# Nanobody mutations against a DRTGG domain-containing protein

Target, a DRTGG domain-containing protein from Oscillospiraceae: MKRGAFEMQIGEMAQTCGWKLLAGEKGTGNEVDGCYVGDLLSWVMARAQAGNVWLTVMGNVNAVAVATLTEVSAIVLTESAALDAEAAVKAEQQGIPVYTCAENTYETAVQVYEKLGQ

Starting nanobody, numbered sequentially along the chain: EVQLVESGGGLVQPGGSLRLSCAASGFTSGVHVESWVRQAPGKGLEWIGRIADEGITYYNPSLKSLVTISRDNSKNTLYLQMNSLRAEDTATYYCAKYVLEGDGSPHGTVTVYWGQGTTVTVSS

In silico complex, binder last:
Amino acid sequence: MKRGAFEMQIGEMAQTCGWKLLAGEKGTGNEVDGCYVGDLLSWVMARAQAGNVWLTVMGNVNAVAVATLTEVSAIVLTESAALDAEAAVKAEQQGIPVYTCAENTYETAVQVYEKLGQ
Amino acid sequence: EVQLVESGGGLVQPGGSLRLSCAASGFTSGVHVESWVRQAPGKGLEWIGRIADEGITYYNPSLKSLVTISRDNSKNTLYLQMNSLRAEDTATYYCAKYVLEGDGSPHGTVTVYWGQGTTVTVSS
Repeated sequence: MKRGAFEMQIGEMAQTCGWKLLAGEKGTGNEVDGCYVGDLLSWVMARAQAGNVWLTVMGNVNAVAVATLTEVSAIVLTESAALDAEAAVKAEQQGIPVYTCAENTYETAVQVYEKLGQ
Repeated sequence: EVQLVESGGGLVQPGGSLRLSCAASGFTSGVHVESWVRQAPGKGLEWIGRIADEGITYYNPSLKSLVTISRDNSKNTLYLQMNSLRAEDTATYYCAKYVLEGDGSPHGTVTVYWGQGTTVTVSS
């Protein structure tokens, strides 16, 4: 890695932002290199990039499947959106961290932006 | 009946190149995203990259310089071109197809289909 020599891991970001981990602890070492915001699966499936933190209110198995497809570093469920039990099992199996936070999606995106130092 | 069939695997010497194919059949309309994944013996799955319906590709950064994903829509076939192969590229290679049914909202359904895999062995 030539630029961005000190890439933050998602577990570190979550700790400093105060996000609560709901599932997928094995993936908390994933590195973060951006953020994707969206609740429309067809757009996320096509456009989210590996390493993004994905901010959404969708806590279902479909979101976990899309997270696996796109190789996002984590899902952050904003506004205290719930994670379905089936989705939690799948996220744990696939090592995809899923967090929840109370902030709305805009506020959460600003947190991510600031933590990435841009 | 939906089907994904990988082909093109085999034995190749280090430094060689190989193109894998994944023929798809029986899929209906909807939003599709296709992916290549590999599994080396005794290892977990490693994502290689993906291609969406509109042709945009994304790759695992560690493999990006070695692989190219393309698709021939007239043949309903996905390709993985691999170059400069090394022993650590020995693996079973799978294609996967993610199909979104519904309107893309939280109420849609995403289904994942897997091929059975094709094996690549890189050995001197």

All structures and binding outcomes here are predicted rather than measured.

## 1. What does Y98W do in the nanobody's CDR3?

Result: The mutant scores level with its parent, the starting design, so Y98 stays. Tyrosine rests against A65 and L69 on a target helix. Tryptophan keeps both and reaches T68, but binder R50 and Y58 each lose a hydrogen bond to the target backbone. The gain and losses may cancel.

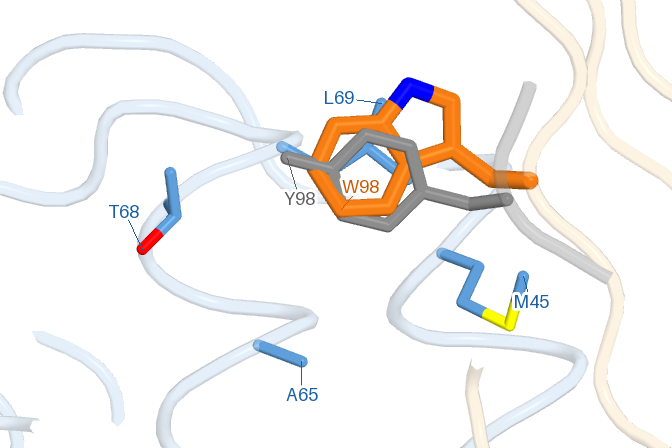
Y98W, with the old side chain gray, the new one orange, and target M45, A65, T68 and L69 blue. Here and below, any dashes link polar atoms that lie close in one sampled model; only those that persist from model to model count as bonds in the text.

## 2. How does V33L in CDR1 fare?

Result: Computed binding goes down, and the parent keeps valine. V33 lies against the target's hydrophobic M45 and L69. The mutant cannot be placed reliably, so its contacts are unknown, though leucine may be too long for this space.

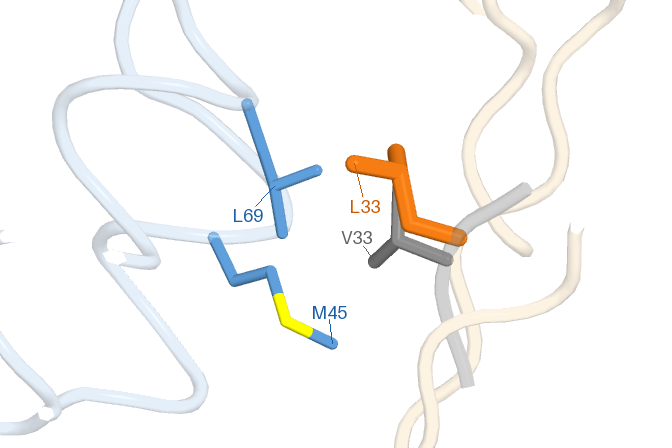
V33L beside target M45 and L69.

## 3. What happens with R50Y in CDR2?

Result: The mutant is less likely to bind, by the model, and is set aside. R50 hydrogen-bonds to the target backbone at M45, A48 and T70 and leans on L69 and T70. How the mutant sits is uncertain, but a single hydroxyl probably cannot replace arginine's several hydrogen-bond donors.

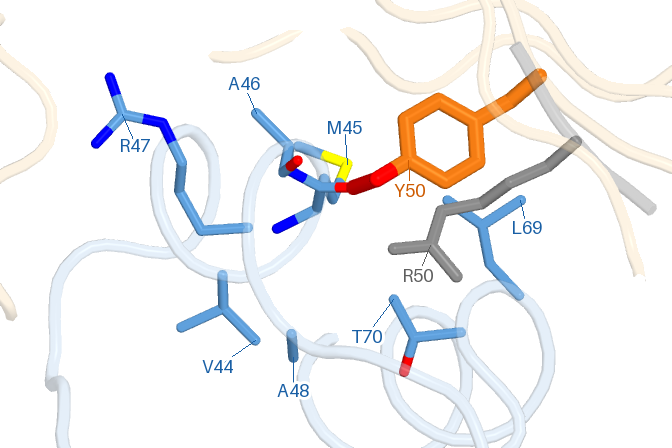
R50Y with target V44 through A48, L69 and T70.

## 4. Does D103E in CDR3 make a difference?

Result: Predicted affinity rises, and this mutant becomes the parent. Aspartate has no consistent contact with the target, whereas glutamate hydrogen-bonds to target S42. The charge is unchanged, so the benefit probably comes from the reach of one more methylene group.

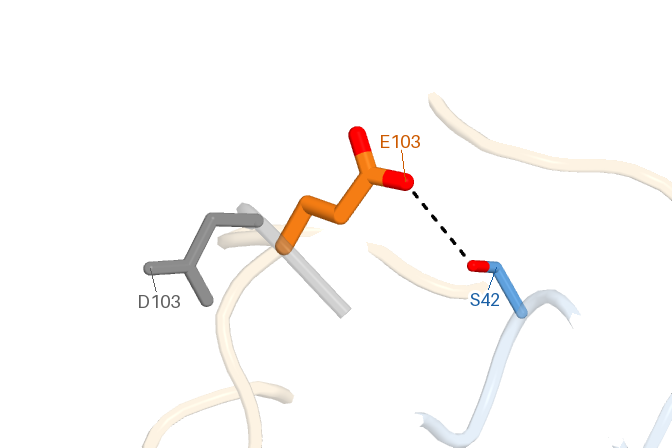
D103E next to target S42.

## 5. What is the effect of L100W in CDR3?

Result: The mutant comes out far behind in the prediction, and leucine is retained. L100 nestles against target L41, S42 and M45, a largely nonpolar helical patch. Tryptophan yields no dependable arrangement of the complex, perhaps because its rigid double ring cannot fit there.

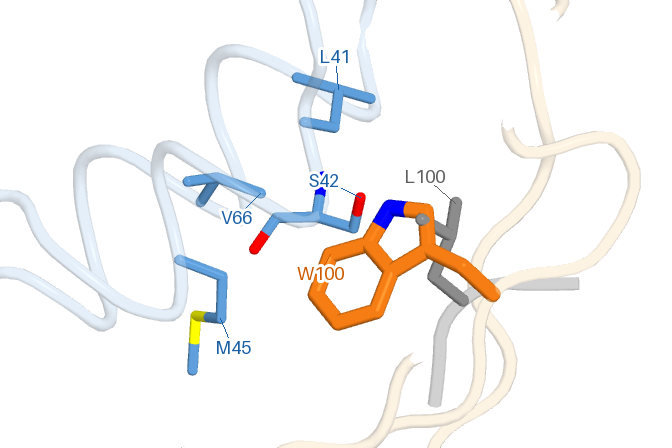
L100W among target L41, S42, M45 and V66.

## 6. How does G108E in CDR3 compare with the parent?

Result: Computed binding goes up sharply, and E108 is carried forward. The backbone hydrogen bond from this position to target N62 survives, and the new side chain meets target L41. Binder Y58 also gains a hydrogen bond to the backbone of target A46. The added contacts may help, and replacing flexible glycine may steady the loop.

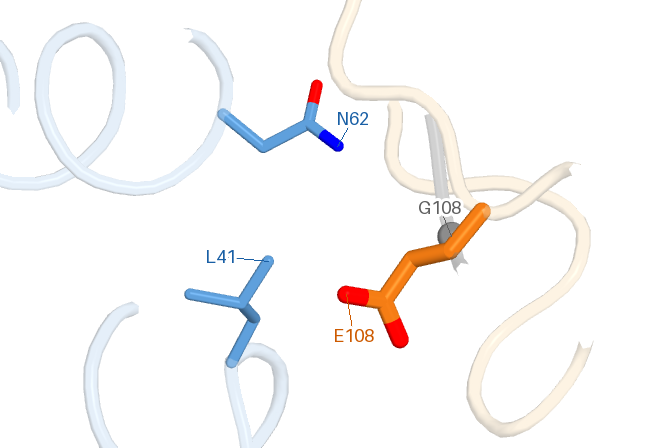
G108E with target L41 and N62.

## 7. What does V31I change in CDR1?

Result: Predicted affinity holds about steady, so the parent is unchanged. Valine sits against target S42, while isoleucine only grazes S42 and M45. Binder Y58 picks up a contact with target A46, but the extra carbon at position 31 seems to add little useful packing.

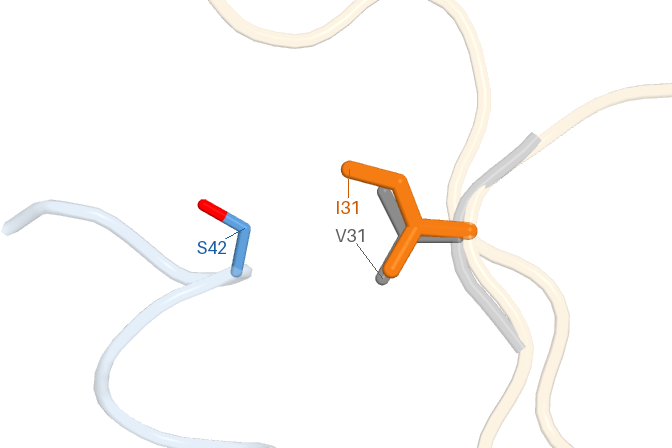
V31I near target S42.

## 8. Does T109M in CDR3 matter?

Result: The mutant scores about the same as the parent, and T109 remains. Both threonine and methionine merely brush target N62, so the longer, more hydrophobic side chain apparently finds nothing new to cover.

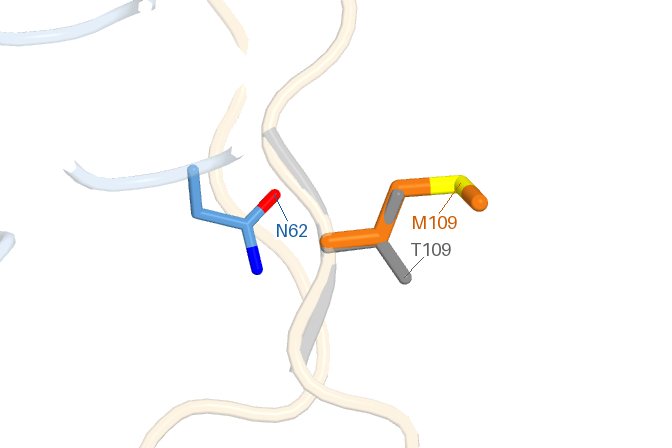
T109M alongside target N62.

## 9. What follows from E103W in CDR3?

Result: Predicted affinity falls steeply, and glutamate stays. In the current parent, E103 touches target L40 and S42 and hydrogen-bonds to the S42 side chain and the backbone of L41 and S42. Tryptophan keeps only the packing and side-chain bond with S42.

Binder E108 takes over the backbone bonds and the L40 contact, but binder V31 and V110 lose their packing against target S42 and N62, respectively. A carboxylate suits backbone NH groups, and swapping it for a bulky ring plausibly shifts the loop into a poorer fit.

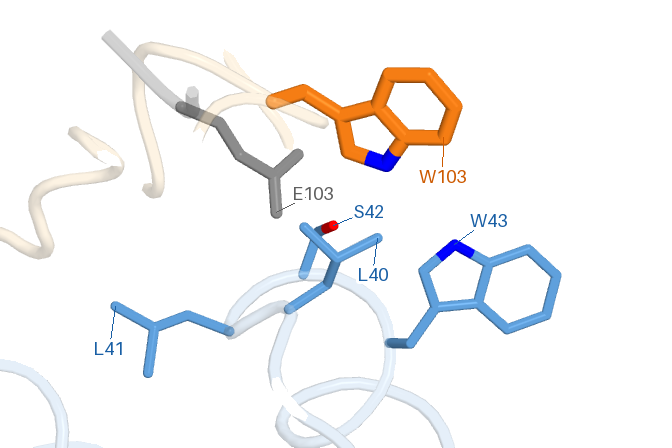
E103W with target L40, L41, S42 and W43.

## 10. How does E108S in CDR3 turn out?

Result: Computed binding is about unchanged, and the parent keeps E108. Serine preserves the backbone hydrogen bond to target N62 and trades the contact with target L41 for another bond to N62. The earlier gain over glycine therefore seems not to require a negative charge. Either side chain may serve by adding a contact or restraining the loop.

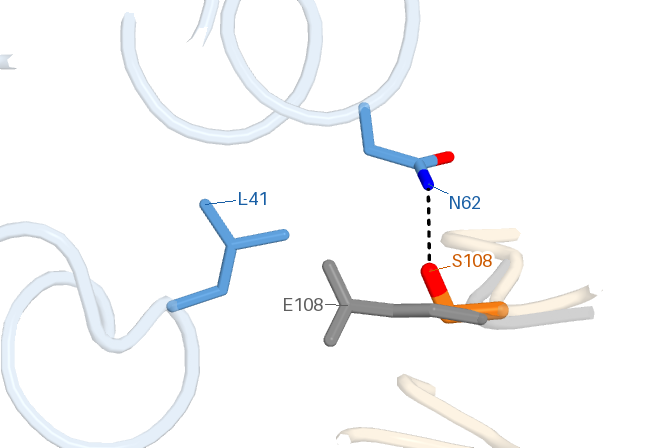
E108S beside target L41 and N62.

## 11. What does Y58K do in CDR2?

Result: The mutant comes out ahead in the prediction and becomes the parent. Like tyrosine, lysine lies along target R47 and Q49, though it lacks the hydrogen bond to the A46 backbone. Nearby, binder E54 forms a salt bridge with target R47, and binder I56 settles against target A46 and R47. The benefit may be indirect, with a slimmer, flexible side chain letting its neighbors approach.

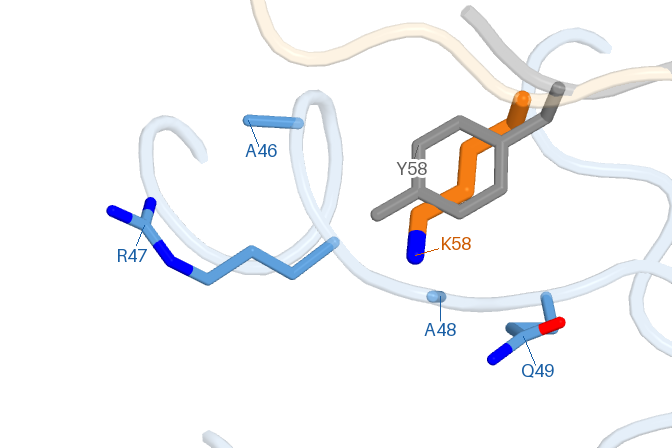
Y58K with target A46, R47, A48 and Q49.

## 12. How does R50K in CDR2 fare?

Result: The mutant scores below the parent, so arginine is kept. In this parent, R50 hydrogen-bonds to the target backbone at M45, A46 and A48. Lysine holds on to M45, A48 and the L69 contact, loses A46, and hydrogen-bonds to T70 instead of packing against it.

Binder W47 gains a hydrogen bond to the backbone of target L69, while binder I56 loses touch with target A46. Positive charge alone seems insufficient, and arginine's broad, flat tip probably spans these carbonyls better.

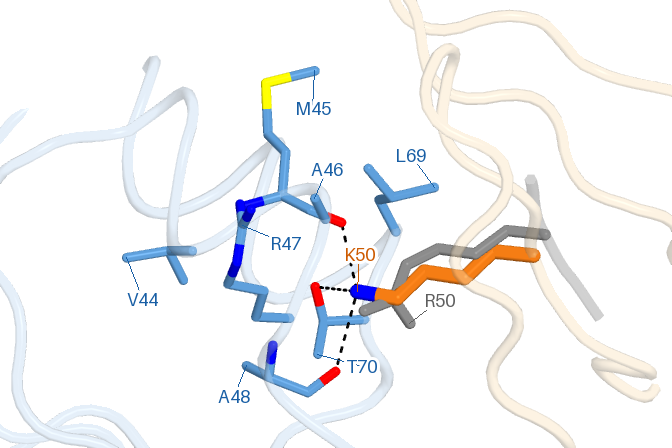
R50K among target V44 through A48, L69 and T70.

## 13. What is the effect of T109N in CDR3?

Result: The mutant draws level in the prediction and is not carried forward. Asparagine, like threonine and methionine, only skims target N62. This side chain appears to contribute little to the interface.

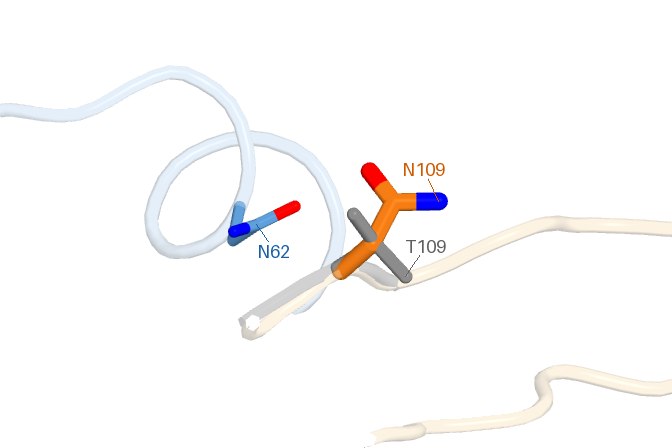
T109N near target N62.

## 14. What happens with V31Y in CDR1?

Result: By the model, the mutant is more likely to bind, and it becomes the parent. Tyrosine keeps valine's contact with target S42, adds a hydrogen bond to that residue's backbone, and lies against target M45. A ring tipped with a hydroxyl seems to suit this partly polar, partly hydrophobic spot better than valine or isoleucine.

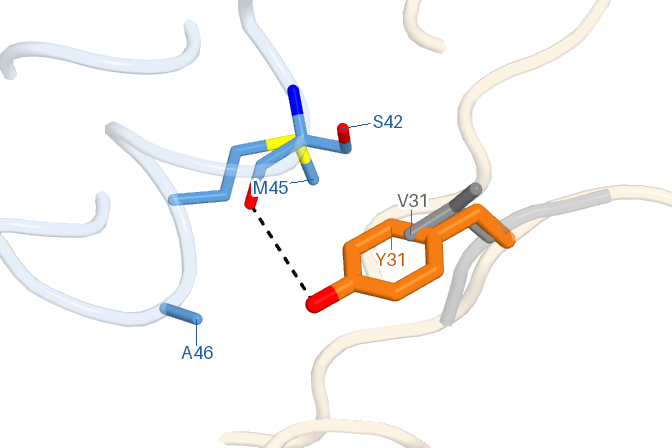
V31Y with target S42, M45 and A46.

## 15. How does Y98L in CDR3 compare with the parent?

Result: Computed binding goes far down, and tyrosine stays. Leucine still touches target L69 but exchanges A65 for M45 and V66, while binder R50 loses its contact with target L69. Since tryptophan is tolerated here, a broad aromatic ring across A65 and L69 may be what matters.

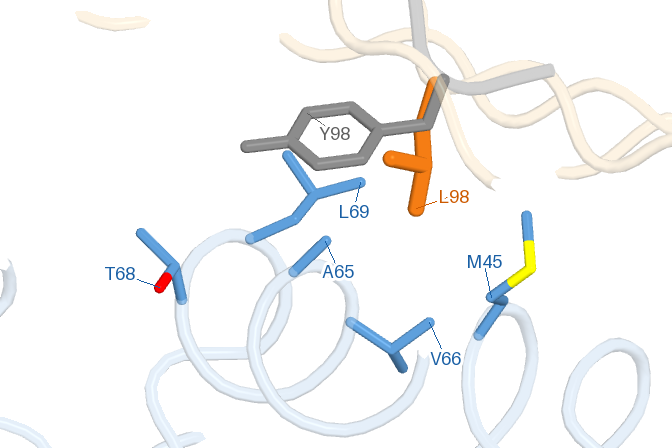
Y98L among target M45, A65, V66, T68 and L69.

## Which design is best overall?

The best design carries V31Y, Y58K, D103E and G108E, and it comes out far ahead of the start, with a confidently predicted interface.

Its sequence: EVQLVESGGGLVQPGGSLRLSCAASGFTSGYHVESWVRQAPGKGLEWIGRIADEGITKYNPSLKSLVTISRDNSKNTLYLQMNSLRAEDTATYYCAKYVLEGEGSPHETVTVYWGQGTTVTVSS

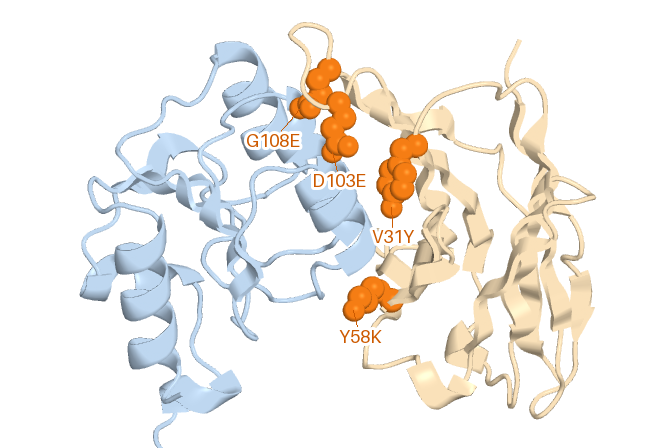
The whole final complex, with the target pale blue, the binder pale orange, and side chains that differ from the start as orange spheres.

## What does this target want from a binder?

The predictions favor closely fitted hydrophobic side chains over the target's helical L41, M45, A65 and L69: valine at binder position 33, leucine at 100 and an aromatic ring at 98. Tyrosine at 31 adds both packing and a hydrogen bond.

They also favor polar groups that reach the target's backbone, with arginine at binder position 50 for M45 and A48, and glutamate at 103 for L41 and S42. Lysine is preferred to tyrosine at 58, where binder E54 and I56 then join it around target R47. Binder positions 108 and 110 hold target N62 through their backbones, and 108 does comparably well with glutamate or serine. Binder W47 and A52 also touch the target but are untested, while position 109 tolerates both replacements tried.

By the model, the choices to avoid are leucine at 33 or 98, tryptophan at 100 or 103, tyrosine or lysine at 50, the shorter aspartate at 103, and glycine at 108.